# A minibinder along the strands and loops of a WxL domain

On the WxL domain-containing protein from *Levilactobacillus brevis*, the binder covered a groove between the N-terminal segment and a strand near the C-terminus, along with a neighbouring loop. The 82-residue minibinder laid its own C-terminal strand in the groove and rested two helices against the loop.

Target sequence: MPNIDFGENSTPNTQSGRYLAATVDQPLQVTNPGLTSGWAVQLKSSGFTDQVGDSLRGAMLLLGTPAIMSPNTSNSSAPPTATQVSVAGSDSDQVIWSAPQNGGLGRWVATYALNTIQLTVPAGQVAGLYTATLTWQLDNAPQ

Starting binder: DDEKEFEKEMKKLEKILRRMKRKGGLASFYDEENEEDMDEFLETFEKMEKLKVSKRKKRGLRKFVKENFSFNRTLTSTLLFN

All structures and outcomes here came from computed predictions, not from measurements of binding. Each step mutated the current lead, initially the starting binder, and was carried forward only if predicted binding improved.

## The strand and its supporting loops

Step 1, Ser77Met, replaced a strand serine that touched target Met1 and Asn3 and hydrogen-bonded to Pro2, Leu134 and Trp136. Predicted binding was weaker. The pose shifted, and methionine reached target Ile4, Phe48 and Ala132, formerly partners of binder Leu79. Its bulk probably pushed the strand out of register.

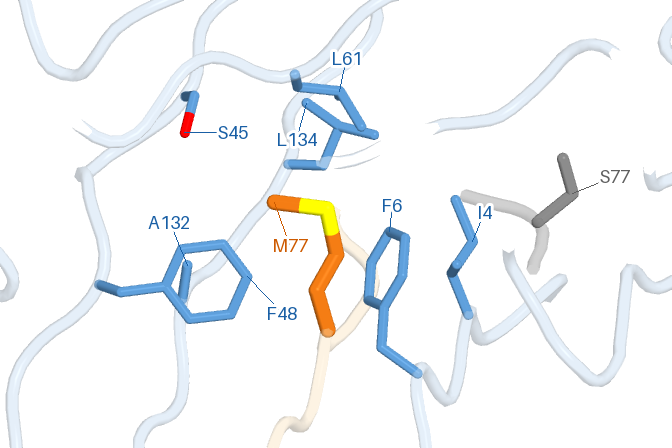
Ser77Met near target Ile4, Phe48 and Leu134, with the old binder overlaid on the new pose (old side chain gray, new orange, target blue). Each close-up shows one of several predicted models, with close polar atoms joined by dashes; the text follows the consensus of the predictions, so the two can differ.

Step 2, Tyr30Leu+Arg73Tyr, changed a loop tyrosine lying against target Gln29 and Arg107 and a strand arginine backbone-paired with Leu138. Predicted affinity fell. Leucine met target Met1, Gln29 and Trp136, and position 73 kept its pairing. Binder Ser28 lost its backbone bond to target Thr31, a possible cost.

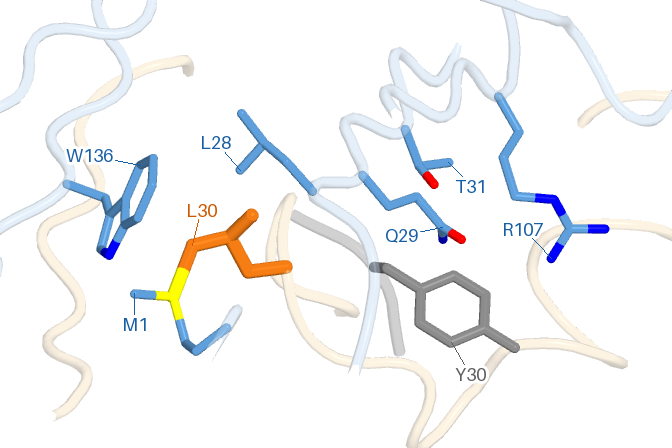
Tyr30Leu beside target Met1, Gln29, Arg107 and Trp136.

In step 3, Asn72Tyr+Thr74Ser altered a loop asparagine that only grazed the target and a threonine hydrogen-bonded to target Gln137. The modelled interaction weakened. Tyrosine touched target Asp139 and bonded to Asn140, perhaps too little to offset the bond that serine gave up.

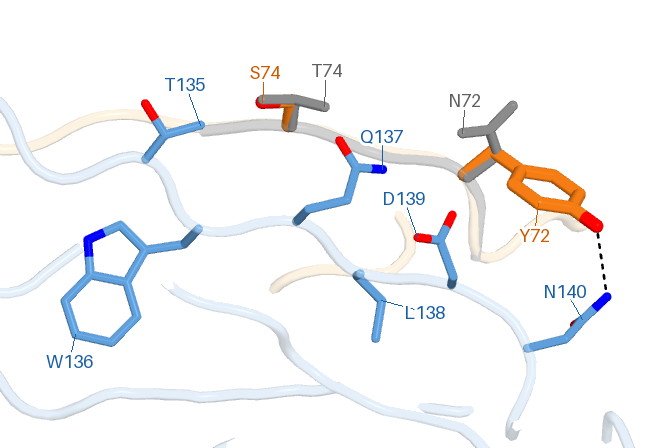
Asn72Tyr+Thr74Ser alongside target Gln137, Asp139 and Asn140.

Step 4 combined Phe71Leu+Leu75Lys+Phe81Arg. Binder Phe71 had covered a target patch around Leu35, Trp39 and Leu138, Leu75 had touched target Met1, and Phe81 had filled a target pocket including Tyr19, Phe48, Leu56 and Leu119. Predicted binding was far weaker. No reliable pose emerged, plausibly because three hydrophobic contacts were disturbed together.

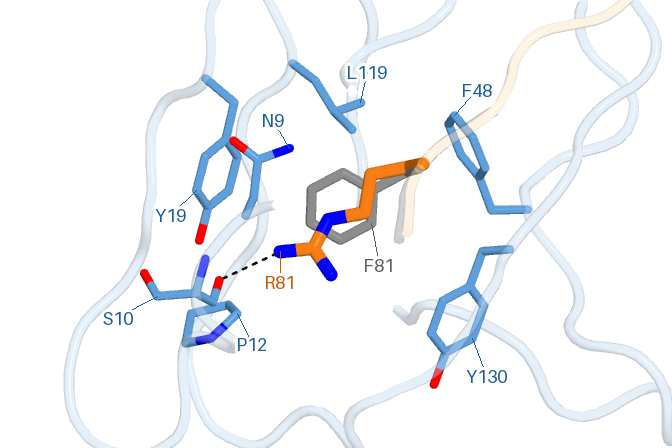
Phe81Arg with target Tyr19, Phe48 and Leu119.

Step 5, Phe81Val, changed only the ring in that pocket. Predicted affinity dropped. Valine retained target Phe48 and Leu119 and met Phe6 and Tyr130, but lost Asn9, Tyr19 and Leu56. It was probably too short to fill the space.

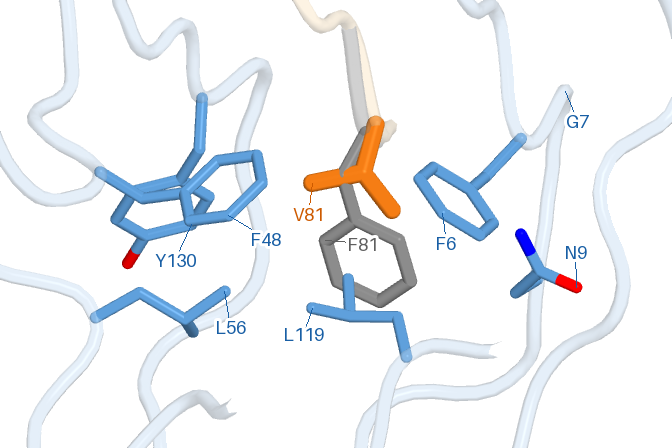
Phe81Val among target Phe6, Phe48, Leu119 and Tyr130.

Leu80Lys, in step 6, replaced a strand leucine resting on target Asp5 and Thr131. Predicted binding was about the same. Lysine lost Thr131 but stayed beside the acidic Asp5 and kept the backbone bonds to target Ile4 and Phe6, which may have mattered more than the side chain.

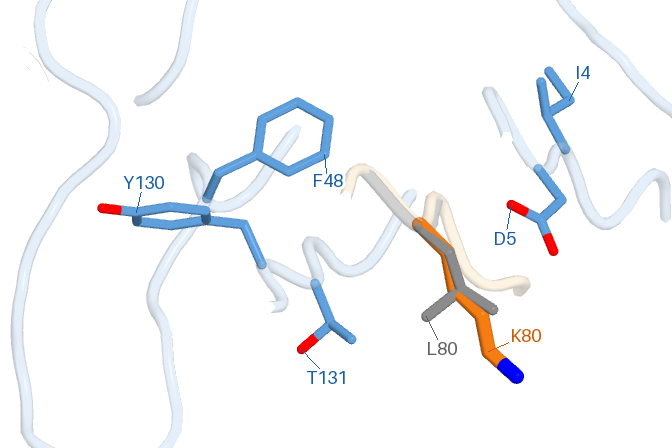
Leu80Lys next to target Ile4, Asp5 and Thr131.

Step 7 introduced Thr76Arg where threonine touched target Thr133. Predicted affinity held steady. Arginine made the same contact, suggesting an exposed position with room for a long, charged side chain.

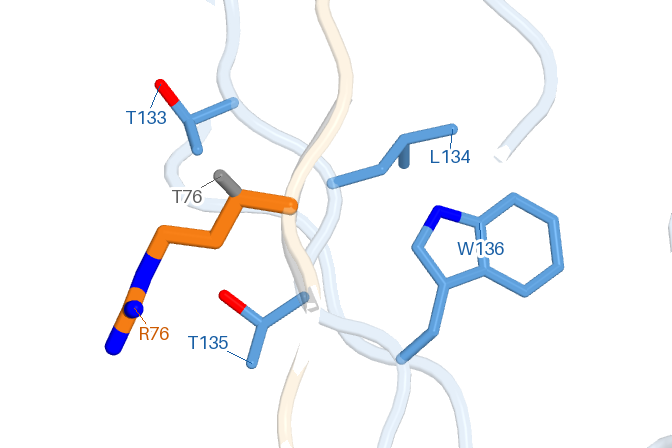
Thr76Arg across from target Thr133 and Thr135.

Step 8, Phe71Asn+Leu75Tyr, exchanged the ring on the target's Trp39 patch and the leucine on its Met1. The modelled interaction got weaker. Tyrosine preserved leucine's contacts, whereas asparagine made only a backbone hydrogen bond to target Asn140. Uncovering the hydrophobic patch was a likely cost, though neither mutation was tested alone.

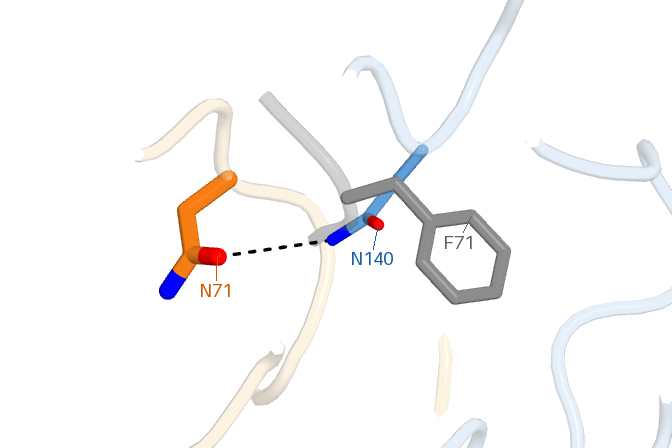
Phe71Asn near target Asn140, with the old binder overlaid on the new pose.

In step 9, Leu79Phe enlarged a side chain nestled among target Ile4, Phe48, Ala132 and Leu134. Predicted affinity fell. The pose shifted, placing the ring in the pocket previously held by binder Phe81 and switching its backbone partner from target Ala132 to Tyr130. Extra bulk again appeared to displace the strand.

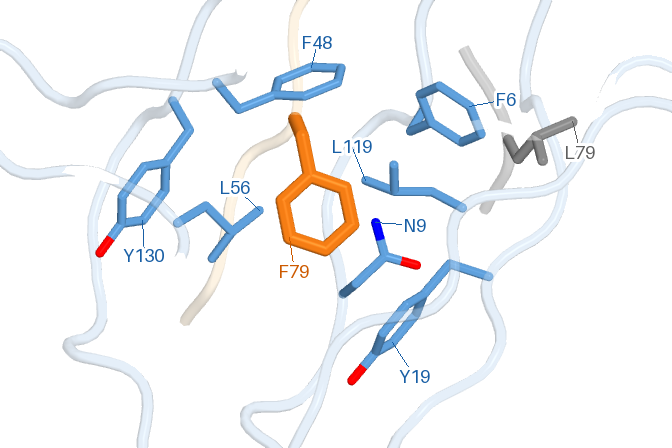
Leu79Phe among target Tyr19, Phe48 and Tyr130, with the old binder overlaid on the new pose.

Step 10, Tyr30Leu+Arg73Gln, revisited the tyrosine on target Gln29 and Arg107 and the arginine paired with Leu138. Predicted binding was stronger, and this variant became the current lead. Leucine settled against hydrophobic target Met1, Trp136 and Leu138, while binder Phe29 took over from Ser28 in bonding to target Thr31. Better burial may have helped, but only position 73 distinguished this variant from step 2. Glutamine and tyrosine made the same backbone bond there, leaving the preference unexplained.

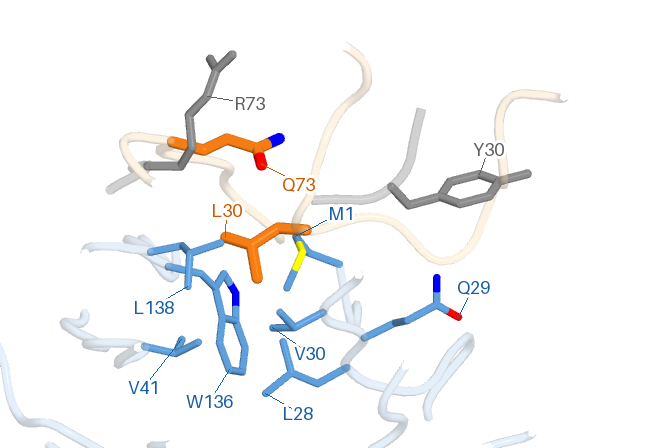
Tyr30Leu+Arg73Gln near target Met1, Trp136 and Leu138, with the old binder overlaid on the new pose.

Step 11 applied Phe81Arg alone to the ring enclosed by target Tyr19, Phe48, Leu56 and Leu119. The modelled interaction weakened. Arginine bonded to the backbone of target Ser10 but lost contacts including Tyr19 and Leu56. Its charge probably suited this largely nonpolar pocket poorly.

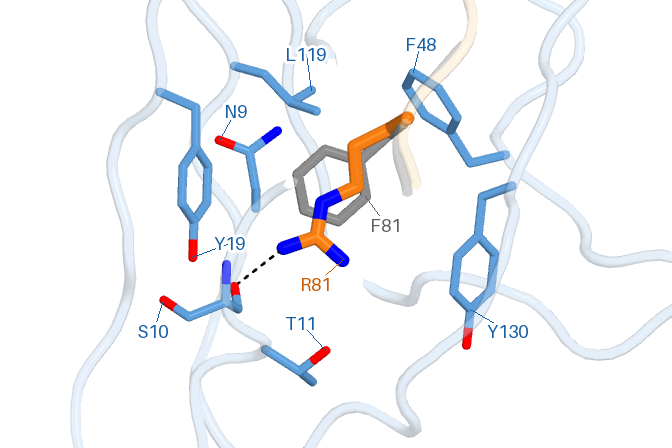
Phe81Arg beside target Ser10, Tyr19 and Phe48.

Glu32Gly, in step 12, removed a loop side chain that touched target Pro27. Predicted affinity was essentially unchanged. Glycine merely brushed target Gln29, to which binder Glu35 gained a hydrogen bond. The original contact seemed dispensable.

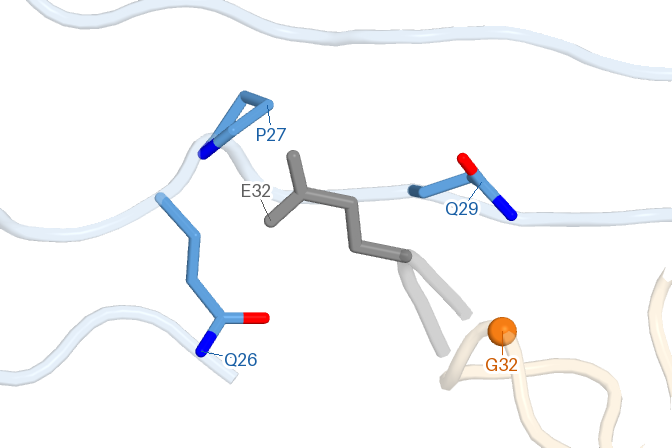
Glu32Gly near target Gln26, Pro27 and Gln29.

## The helix face and the strand

Step 13, Val65His+Thr78Gln, changed a helix valine against target Gly34 and Leu35 and a strand threonine whose backbone bonded to Asn3 and Ile4. Predicted affinity fell sharply. The binder could not be placed with confidence, so no contacts explained the loss or separated the two mutations.

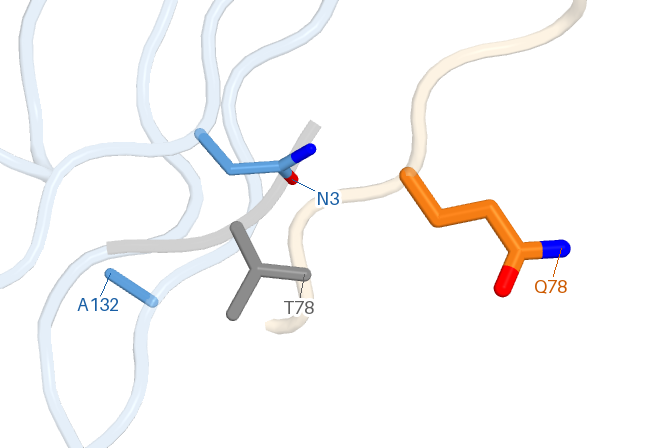
Thr78Gln near target Asn3 and Ala132, with the variant overlaid on the earlier pose.

Step 14 brought Phe41Tyr+Val65Ile+Leu80Lys to residues touching target Pro33, Gly34 and Leu35, and Asp5 and Thr131, respectively. The modelled interaction got stronger, and all three mutations entered the current lead. Tyrosine added a hydrogen bond to the Pro33 backbone, isoleucine kept valine's partners, and lysine stayed on Asp5. Because Leu80Lys had been neutral earlier, the new bond or fuller helix packing probably helped.

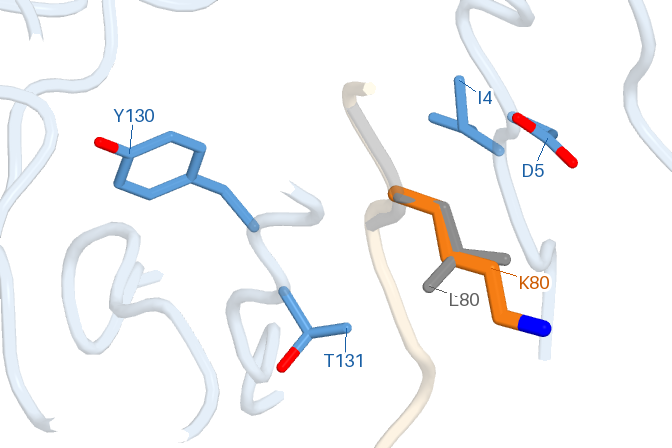
Leu80Lys alongside target Ile4, Asp5 and Thr131.

## The contacts at either end of the strand

In step 15, Ile65His+Phe71Leu replaced two residues that shared target Leu35, the latter also covering Trp39 and Leu138. Predicted binding was much weaker. Histidine bonded to the target Pro33 backbone as binder Tyr41 lost its hold there, and leucine missed Trp39 and Leu138. Together they seemed to disrupt packing around the target loop.

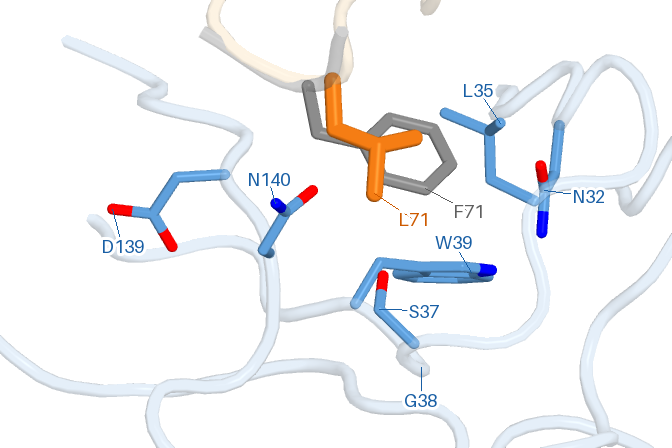
Phe71Leu beside target Leu35, Trp39 and Asp139.

Step 16, Phe81Tyr, added a hydroxyl to the ring among target Asn9, Tyr19, Phe48, Leu56 and Leu119. Predicted affinity rose, making this the current lead. Tyrosine kept those contacts and added packing against target Val121 and Tyr130. No new hydrogen bond appeared, so a fuller pocket was the likelier reason.

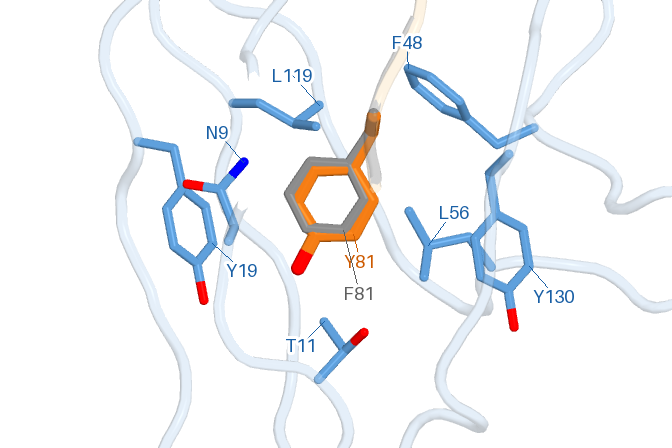
Phe81Tyr among target Tyr19, Phe48, Leu56 and Tyr130.

Step 17, Phe71Leu+Leu75Lys, altered the ring on the target's Trp39 patch and the leucine against its Met1. The modelled interaction became weaker. Lysine still touched Met1, but position 71 lost target Asp139, and binder Arg62 lost a bond to target Gly34. Reduced hydrophobic cover at either site may have contributed.

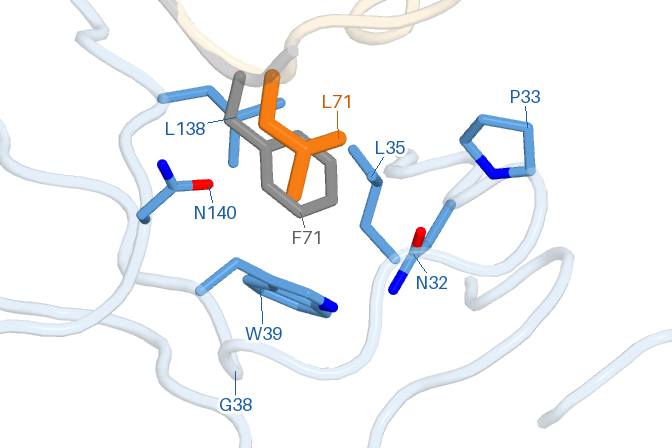
Phe71Leu with target Asn32, Leu35, Trp39 and Leu138.

Step 18, Phe71Ile+Thr74Val+Asn82Gln, changed the same ring and two residues hydrogen-bonded to target Gln137 and Glu8, respectively. Predicted affinity declined. Isoleucine traded target Asn32 for Asn140, while valine and glutamine touched their partners without those bonds. The missing ring, the missing bonds or both could have been responsible.

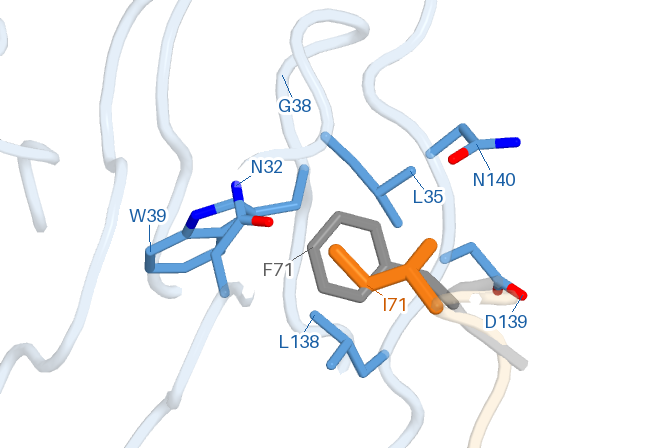
Phe71Ile near target Leu35, Trp39 and Asn140.

In step 19, Phe29Ile+Phe71Leu replaced a loop phenylalanine that touched target Pro33 and backbone-paired with Thr31, along with the ring on Trp39. Predicted binding was far weaker. Isoleucine left both partners for target Leu138, Leu71 lost target Asp139, and binder Leu30 lost target Trp136. Loosening two binder loops at once may explain the size of the drop.

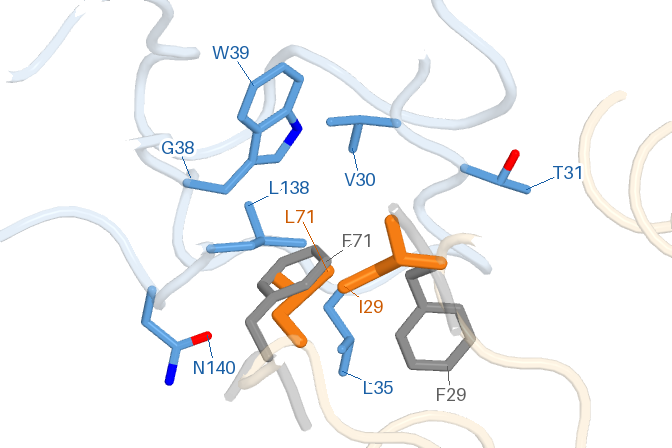
Phe29Ile+Phe71Leu around target Thr31, Leu35, Trp39 and Leu138.

## The whole interface

The best design came from step 16. It carried Tyr30Leu+Phe41Tyr+Val65Ile+Arg73Gln+Leu80Lys+Phe81Tyr, with a confidently modelled interface and far stronger predicted binding than the start.

Final binder: DDEKEFEKEMKKLEKILRRMKRKGGLASFLDEENEEDMDEYLETFEKMEKLKVSKRKKRGLRKFIKENFSFNQTLTSTLKYN

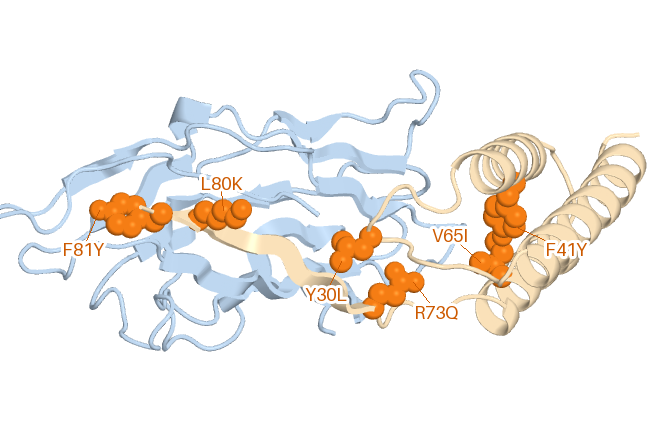
The final complex, with the target pale blue, the binder pale orange and side chains differing from the start as orange spheres.

The predictions favored a binder strand backbone-bonded to both sides of the groove, with a small serine at 77 and leucine at 79. Bulkier residues at either position shifted the pose. Position 81 needed a large aromatic, preferably tyrosine, rather than a short or charged side chain, whereas 76 and 80 tolerated positive charge.

Around the target loop, the predictions favored binder Phe29 and Phe71, Leu30 together with Gln73, and Tyr41 together with Ile65, although these positions were only tested in combinations. Every variant that removed Phe71, replaced the hydrogen-bonding Thr74 or put histidine at 65 had weaker predicted binding, making those changes ones to avoid.